A binder for this site on human bone morphogenetic protein 3 has a mixed surface to deal with. Tryptophans on a short helix lie beside aromatic residues on neighbouring strands, with acidic residues and lysines around them. The chemical problem is to cover the nonpolar rings without leaving nearby polar groups buried and unpaired. All structures and binding outcomes here are computed predictions, not experimental measurements.

Target sequence: QWIEPRNCARRYLKVDFADIGWSEWIISPKSFDAYYCSGACQFPMPKSLKPSNHATIQSIVRAVGVVPGIPEPCCVPEKMSSLSILFFDENKNVVLKVYPNMTVESCACR

Starting antibody Fv: VH: EVQLVQSGAEVKKPGSSVKVSCKASGGTFSDYALSWVRQAPGQGLEWMGGIMIYLDHTNYAQKFQGRVTITADESTSTAYMELSSLRSEDTAVYYCARIDYKIGTLGIWGQGTLVTVSS VL: NFMLTQPHSVSESPGKTVTISCTRSSGNIGGEGVYWYQQRPGSAPTTVIYRNTNRPSGVPDRFSGSIDSSSNSASLTISGLKTEDEADYYCQSSDSSLLRRVFGGGTKLTVL

In silico complex, binder last:
Amino acid sequence: QWIEPRNCARRYLKVDFADIGWSEWIISPKSFDAYYCSGACQFPMPKSLKPSNHATIQSIVRAVGVVPGIPEPCCVPEKMSSLSILFFDENKNVVLKVYPNMTVESCACR
Amino acid sequence: EVQLVQSGAEVKKPGSSVKVSCKASGGTFSDYALSWVRQAPGQGLEWMGGIMIYLDHTNYAQKFQGRVTITADESTSTAYMELSSLRSEDTAVYYCARIDYKIGTLGIWGQGTLVTVSS
Amino acid sequence: NFMLTQPHSVSESPGKTVTISCTRSSGNIGGEGVYWYQQRPGSAPTTVIYRNTNRPSGVPDRFSGSIDSSSNSASLTISGLKTEDEADYYCQSSDSSLLRRVFGGGTKLTVL
Repeated sequence: QWIEPRNCARRYLKVDFADIGWSEWIISPKSFDAYYCSGACQFPMPKSLKPSNHATIQSIVRAVGVVPGIPEPCCVPEKMSSLSILFFDENKNVVLKVYPNMTVESCACR
Repeated sequence: EVQLVQSGAEVKKPGSSVKVSCKASGGTFSDYALSWVRQAPGQGLEWMGGIMIYLDHTNYAQKFQGRVTITADESTSTAYMELSSLRSEDTAVYYCARIDYKIGTLGIWGQGTLVTVSS
Repeated sequence: NFMLTQPHSVSESPGKTVTISCTRSSGNIGGEGVYWYQQRPGSAPTTVIYRNTNRPSGVPDRFSGSIDSSSNSASLTISGLKTEDEADYYCQSSDSSLLRRVFGGGTKLTVL
């Protein structure tokens, strides 16, 4: 009880394409900040955890304890942004492709 | 368990083409990044190019640009390498190899396909 | 564009230690990772060192990798040599600016 779990929040993660063996396909970027969500969605959930109405009710039902086995809501991405990646096409021309949902901007309890 | 099984040995005449297959089992094929690496008799390893399925991209070594085509068929979990305008110097064992994400490099290799180009 | 240069052959007695060098002609060795492959006759290569110094699961700890920035080279060191270590060894790194995978010329290790 002196140590409380960390609340749901965005955590730093840098993805380096060389670390996953993709460097020979990607002109740019060589790495990007992907982030991830982790942490507790415990009752009572403050508004800063951005709970949905469903997550709030789930959290209350769990705290009441009349239904066994109800888990905490999940800490998941709320807002995400795209990543633009430069490649060569078959003719060695530079092309840009935009991949949605590559970076976490914010997290929420759902 | 992940395995790569390649098509059998080929004997080809100069000027023709060869298409080597590489069938994957295990894992999720859509996550694969595959390279083709060849080895002439008594020689070292030479990277030819590869395909990254997830991002749908192919890259070729400049030496082979224009002669090599690398493709994949997700419905059969099979990658292909086709080399055209064959010469005697193209006689080699051709390997497909996949990135092993535990180590970040080519960690899973097919058995190799001998292609002999006879004059 | 860079090359990776290895000695053509090395030999050493069982129980001894051998070092195989891999010198990069331009750019910094190890910056994009150096990988080492072992290839026995008639077989596909297998990885013995990844990302400069790491061993994959199942590779004996007598295999070690190192980087020497001053000579711009990587080394594979095999201690306690065994006859089953007799193989060809290749270093490999990527050229992320030209999007290519570069192999060294290979080194034949003979265990006498």

Numbering is sequential along each chain. Binder residues are marked VH or VL, and unmarked residues belong to the target.

At the start, CDR-H2 covers much of the aromatic surface: VH M52 lies against W22 and W25, and VH L55 against W22, F87 and Y99. From CDR-H3, VH Y101 meets I20 and W22. In CDR-L3, VL L99 rests on E24, W25, I26 and F88, while VL R101 forms a salt bridge with E24.

The first variant, VH L34Q + VL L99N + VL R100Y, is predicted to impair binding severely. VH L34 and VL R100 only graze the target beforehand, whereas VL L99 covers a largely nonpolar patch. The variant cannot be placed reliably on the target, so there are no new contacts to show which swap is responsible.

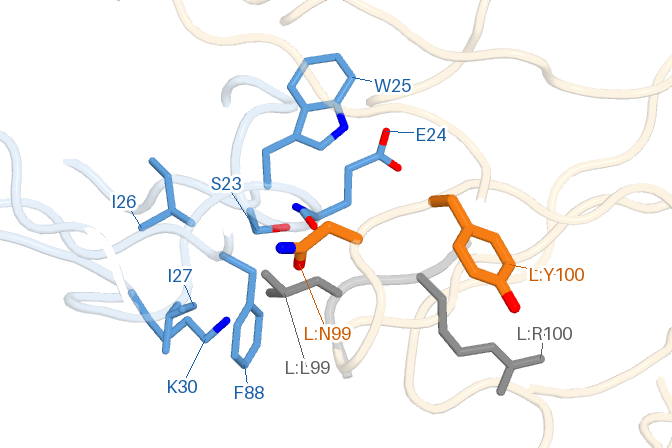
VL L99N and VL R100Y near target E24, W25, I26 and F88, with old side chains gray, new ones orange and target residues blue. Throughout, dashed lines are the polar contacts of just the one model drawn; the discussion ignores those that don't recur across predictions.

VH I51N, in CDR-H2, is predicted to be tolerated, with no net change. Both isoleucine and asparagine merely brush W25. Nearby, VH M52 gains contact with F87 while VH Y54 leaves W22, and such exchanges may cancel. The starting design is kept.

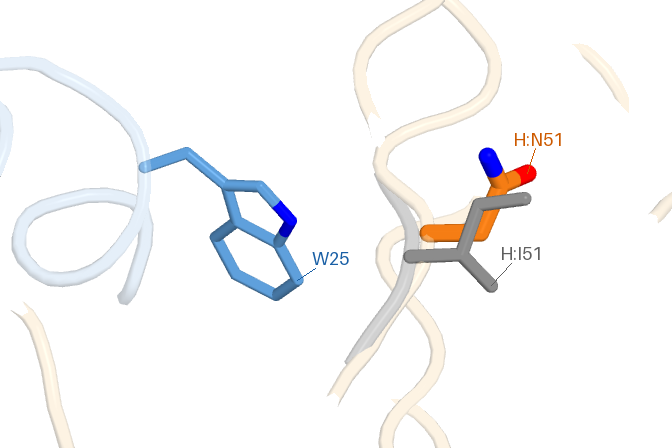
VH I51N beside target W25.

VH M52N + VH Y101H comes out ahead in the prediction and becomes the best design so far. Asparagine still lies against W22 and W25. Histidine keeps I20 but gives up the tyrosine's packing and hydrogen bond with W22, and VH L55 now reaches I26. A shorter side chain at VH 52 may let the loop settle better around the tryptophans, although the effects of the two swaps cannot be separated.

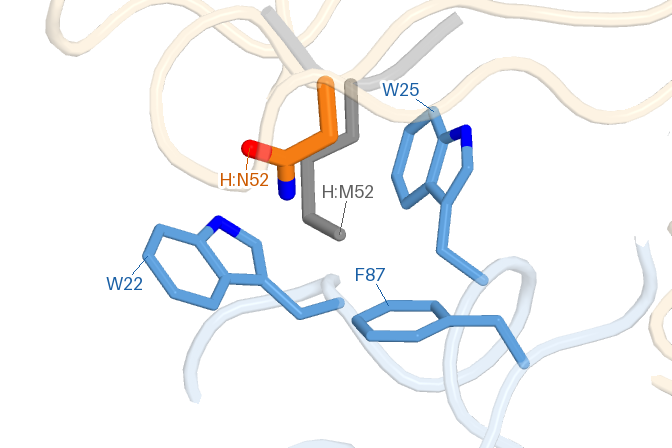
VH M52N with target W22, W25 and F87.

VL L99N, now alone, comes out level in the prediction and is not carried forward. Asparagine holds on to E24 and W25 but loses the leucine's reach to I26, I27 and F88, so that nonpolar coverage appears dispensable here. The first variant's damage therefore probably involves its other swaps or their combination, though the background has since changed.

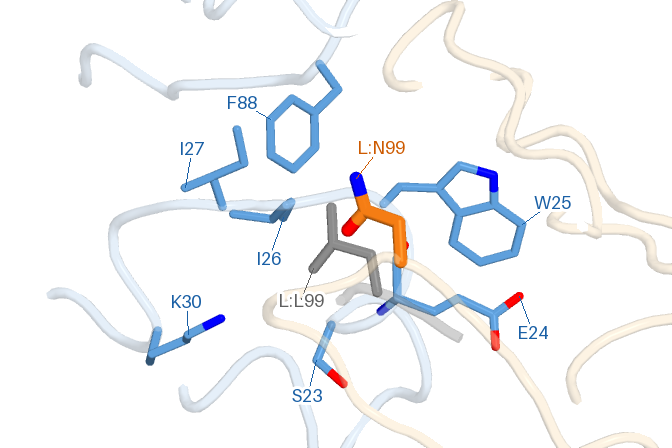
VL L99N among target E24, W25, I26, I27 and F88.

VH I51M + VH H101Y is predicted to be damaging. Methionine, like isoleucine, hardly meets W25. Tyrosine recovers its packing and hydrogen bond with W22, while the backbone hydrogen bond between VH H57 and W25 disappears. That loss may contribute, and it illustrates why a restored contact has to be weighed against changes elsewhere.

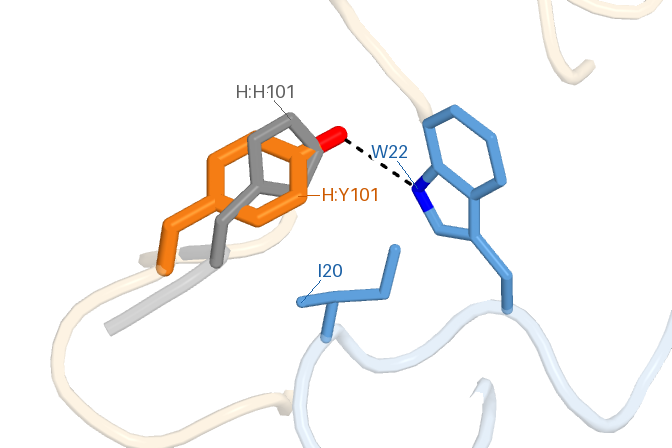
VH H101Y beside target I20 and W22.

VH H57I + VH I99S + VL L99H comes out behind in the prediction. The binder shifts on the target, and VH I57 keeps F87 without the histidine's hydrogen bonds to W25 and F88. In CDR-H3, serine gives up the packing of VH I99 against G21 and W25. VL H99 trades broad nonpolar contact for hydrogen bonds to the backbone of S23 and E24. Each swap loosens contact with W25, a plausible shared cause.

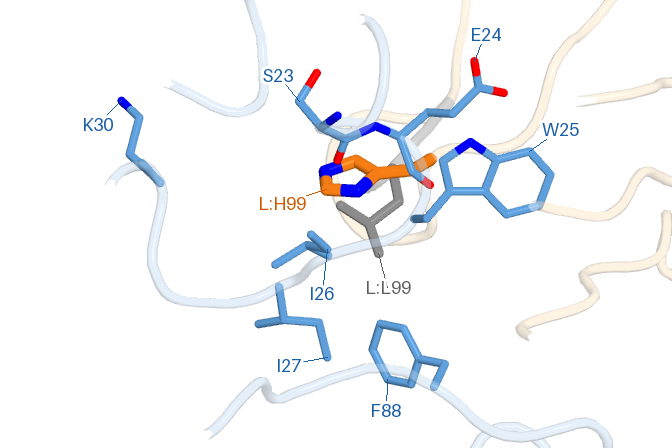
VL L99H with target S23, E24, W25, I26 and F88.

VH H57I by itself is predicted to improve binding slightly, and it joins the best design so far. Isoleucine retains the backbone hydrogen bond to W25 and lies against both W25 and F87, though the hydrogen bond to F88 goes. A branched hydrocarbon seems to suit the space between these rings. The preceding setback thus probably involves VH I99S, VL L99H or the combination.

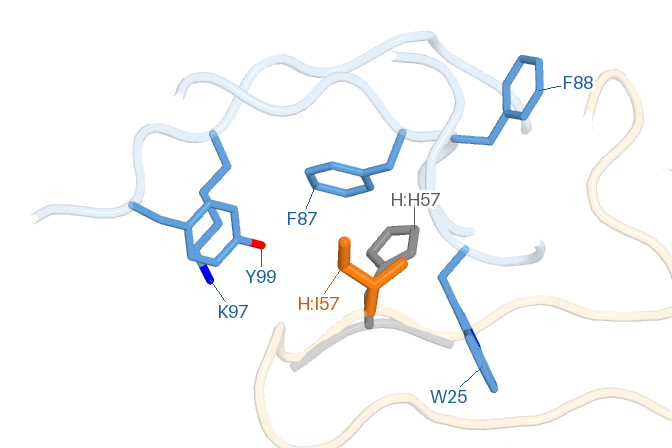
VH H57I among target W25, F87, F88, K97 and Y99.

VH Y54A + VH L55V + VH T58K is predicted to be very damaging. Beforehand, VH Y54 leans on W22, and VH L55 contacts W22, I26 and Y99, with backbone hydrogen bonds to K97 and Y99. VH T58 is peripheral. No dependable binding arrangement emerges afterwards. Shortening adjacent side chains that cover W22 is a reasonable explanation, but the added positive charge could also matter.

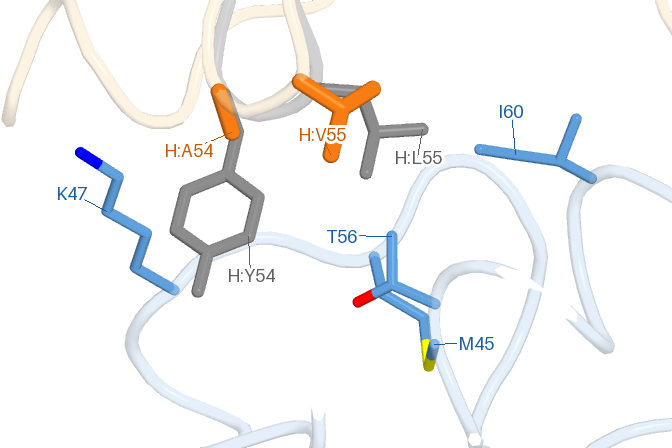
VH L55V and VH Y54A, with the old binder overlaid on the new pose, near target M45, K47, T56 and I60.

VH N52L + VH T58I is predicted to impair binding. Leucine touches W22 and W25 just as asparagine does, and VH 58 stays at the margin. However, VH L55 loses I26 and its backbone hydrogen bond to K97, and VH I99 leaves G21. The bulkier leucine may displace its neighbours, so a greasier residue is not automatically a better partner for tryptophan.

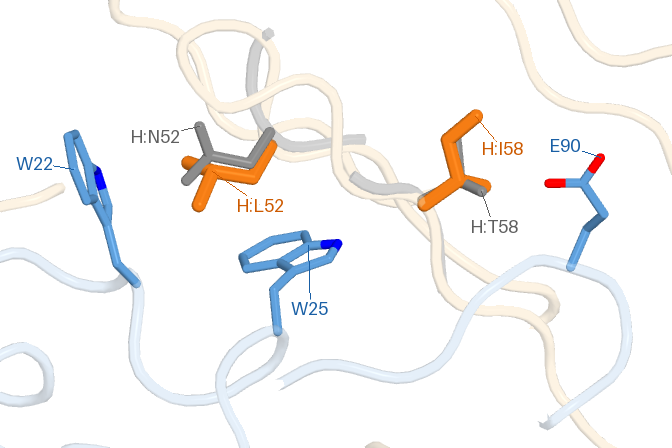
VH N52L and VH T58I with target W22, W25 and E90.

VH G104A + VL T53S + VL S94H comes out slightly ahead in the prediction, and all three swaps are carried forward. Alanine in CDR-H3 skims A18 through G21, as glycine does. VL 53 remains away from the target, and VL H94 just reaches E24. Elsewhere, VH N59 loses contact with W25. These contacts do not explain the small gain.

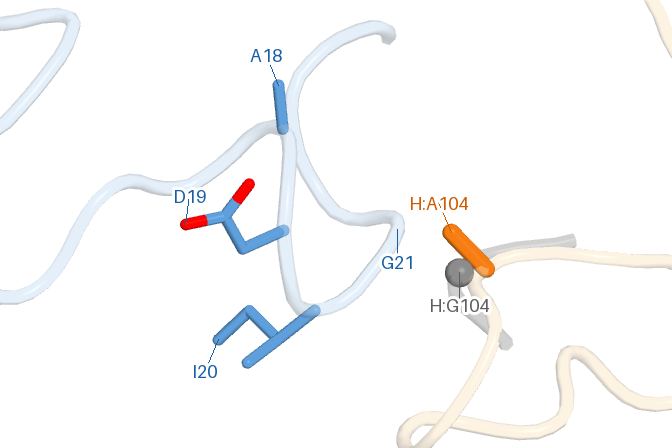
VH G104A alongside target A18, D19, I20 and G21.

VH I53L + VH Y54L is predicted to be tolerated, without an advantage that would displace the best design so far. Neither residue at VH 53 makes lasting contact, and leucine at VH 54 takes over the tyrosine's place against W22. This suggests that nonpolar bulk is enough there, without a ring or hydroxyl.

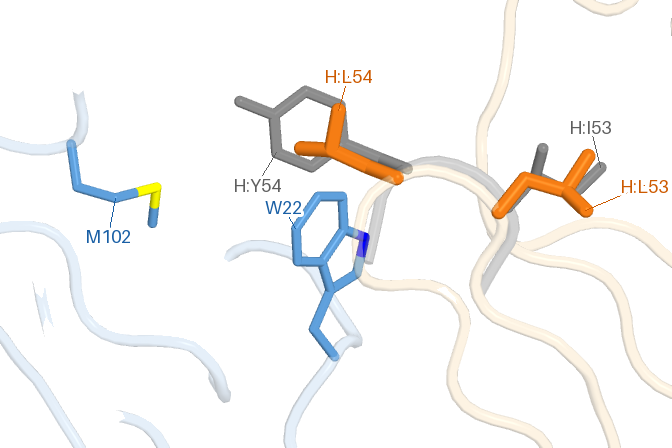
VH Y54L and VH I53L near target W22 and M102.

VH T105S leaves predicted binding essentially unchanged and is not kept. Neither threonine nor serine at this CDR-H3 position engages the target steadily, which fits the negligible effect of removing a methyl group.

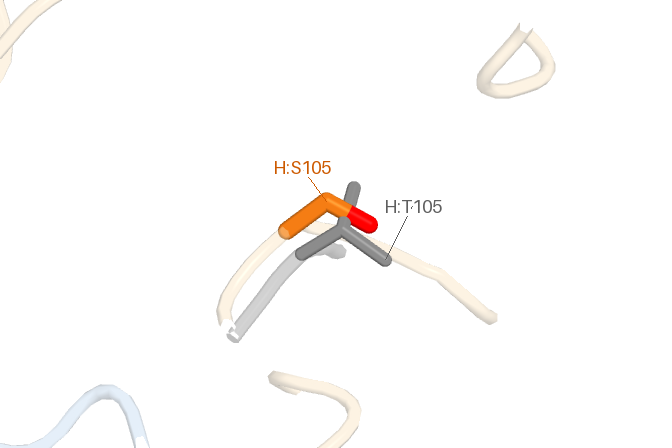
VH T105S, with no target residue close enough to be drawn.

VH I51W + VH L55T + VH I99H comes out far behind in the prediction. Polar side chains replace the leucine that meets W22, I26 and Y99 and the isoleucine that meets G21 and W25, while a large ring enters a position with little target contact. The resulting complex is too uncertain to interpret. Lost nonpolar packing and crowding within VH are both possible causes.

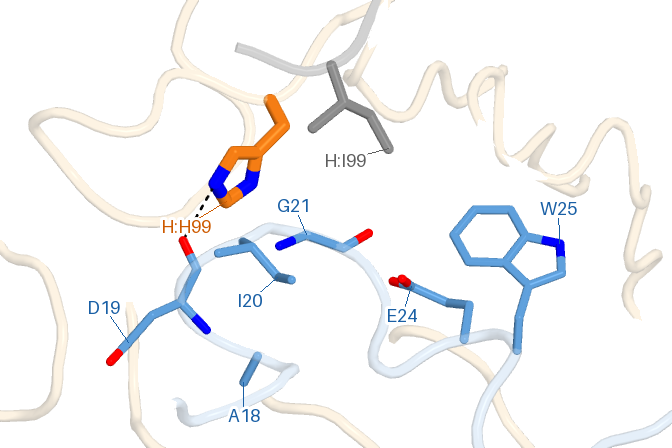
VH I99H near target I20, G21, E24 and W25.

VH D56G + VH H101Y + VL E32D is predicted to be neutral, so the best design so far stands. Glycine drops a faint contact with K97, and VL 32 has no steady partner either way. Tyrosine again packs against I20 and W22 and hydrogen-bonds to W22, where histidine only skims D19 and I20, but VH I99 loses G21 and W25. Tyrosine at VH 101 thus appears acceptable in some combinations, although its added contacts bring no net gain here.

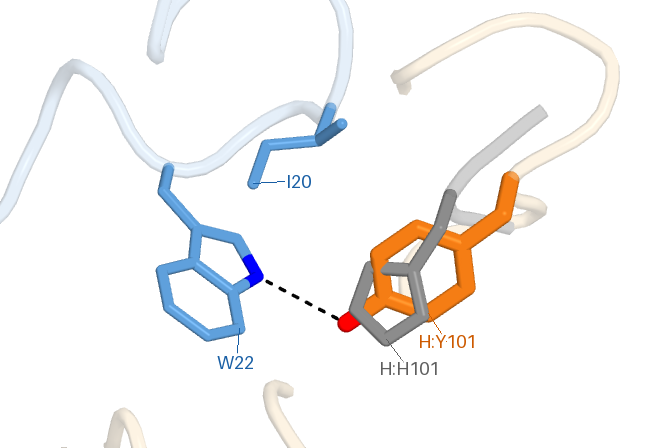
VH H101Y with target I20 and W22.

VH N52M + VH L55Y is predicted to impair binding greatly. Methionine keeps W22 and W25. Tyrosine still meets W22 and Y99 but lacks the leucine's contact with I26 and backbone hydrogen bond to Y99, and VH Y54 comes off W22. The larger side chains may hold the loop away from the target strand, though neither swap is isolated.

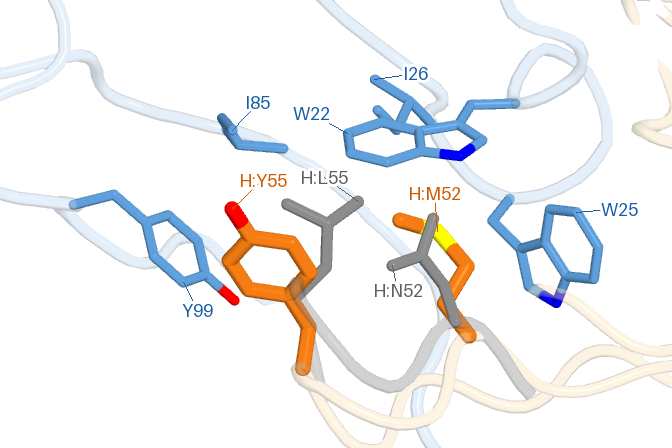
VH L55Y and VH N52M among target W22, W25, I26, I85 and Y99.

The best design overall carries VH M52N + VH H57I + VH Y101H + VH G104A + VL T53S + VL S94H. It comes out far ahead of the start in the prediction, and its interface is modelled with confidence.

Final design: VH: EVQLVQSGAEVKKPGSSVKVSCKASGGTFSDYALSWVRQAPGQGLEWMGGINIYLDITNYAQKFQGRVTITADESTSTAYMELSSLRSEDTAVYYCARIDHKIATLGIWGQGTLVTVSS VL: NFMLTQPHSVSESPGKTVTISCTRSSGNIGGEGVYWYQQRPGSAPTTVIYRNSNRPSGVPDRFSGSIDSSSNSASLTISGLKTEDEADYYCQSHDSSLLRRVFGGGTKLTVL

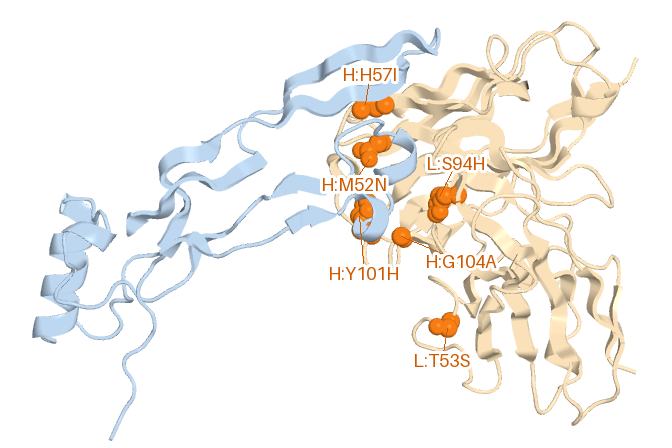
The whole final complex, with the target pale blue, the binder pale orange and side chains that differ from the start as orange spheres.

For this target, the predictions favor a CDR-H2 that fits closely over W22, W25, F87 and Y99 with moderately sized side chains. Isoleucine at VH 57 has the most direct support, as a slight gain on its own. Asparagine at VH 52 and leucine at VH 55 also appear preferred, although that evidence comes from combined swaps. Every variant replacing VH L55, whether with valine, threonine or tyrosine, falls far behind. VH 54 accepts tyrosine or leucine against W22, and VH 99 seems best left as isoleucine against G21 and W25.

Around this core, the favored design keeps backbone hydrogen bonds from VH G50 and VH I57 to W25 and from VH L55 to Y99, along with the salt bridge from VL R101 to E24. There is some latitude at VL 99, which accepts asparagine, and at VH 105. The predictions argue against enlarging VH 52, reshaping VH 55, or making several polar swaps together around the tryptophans.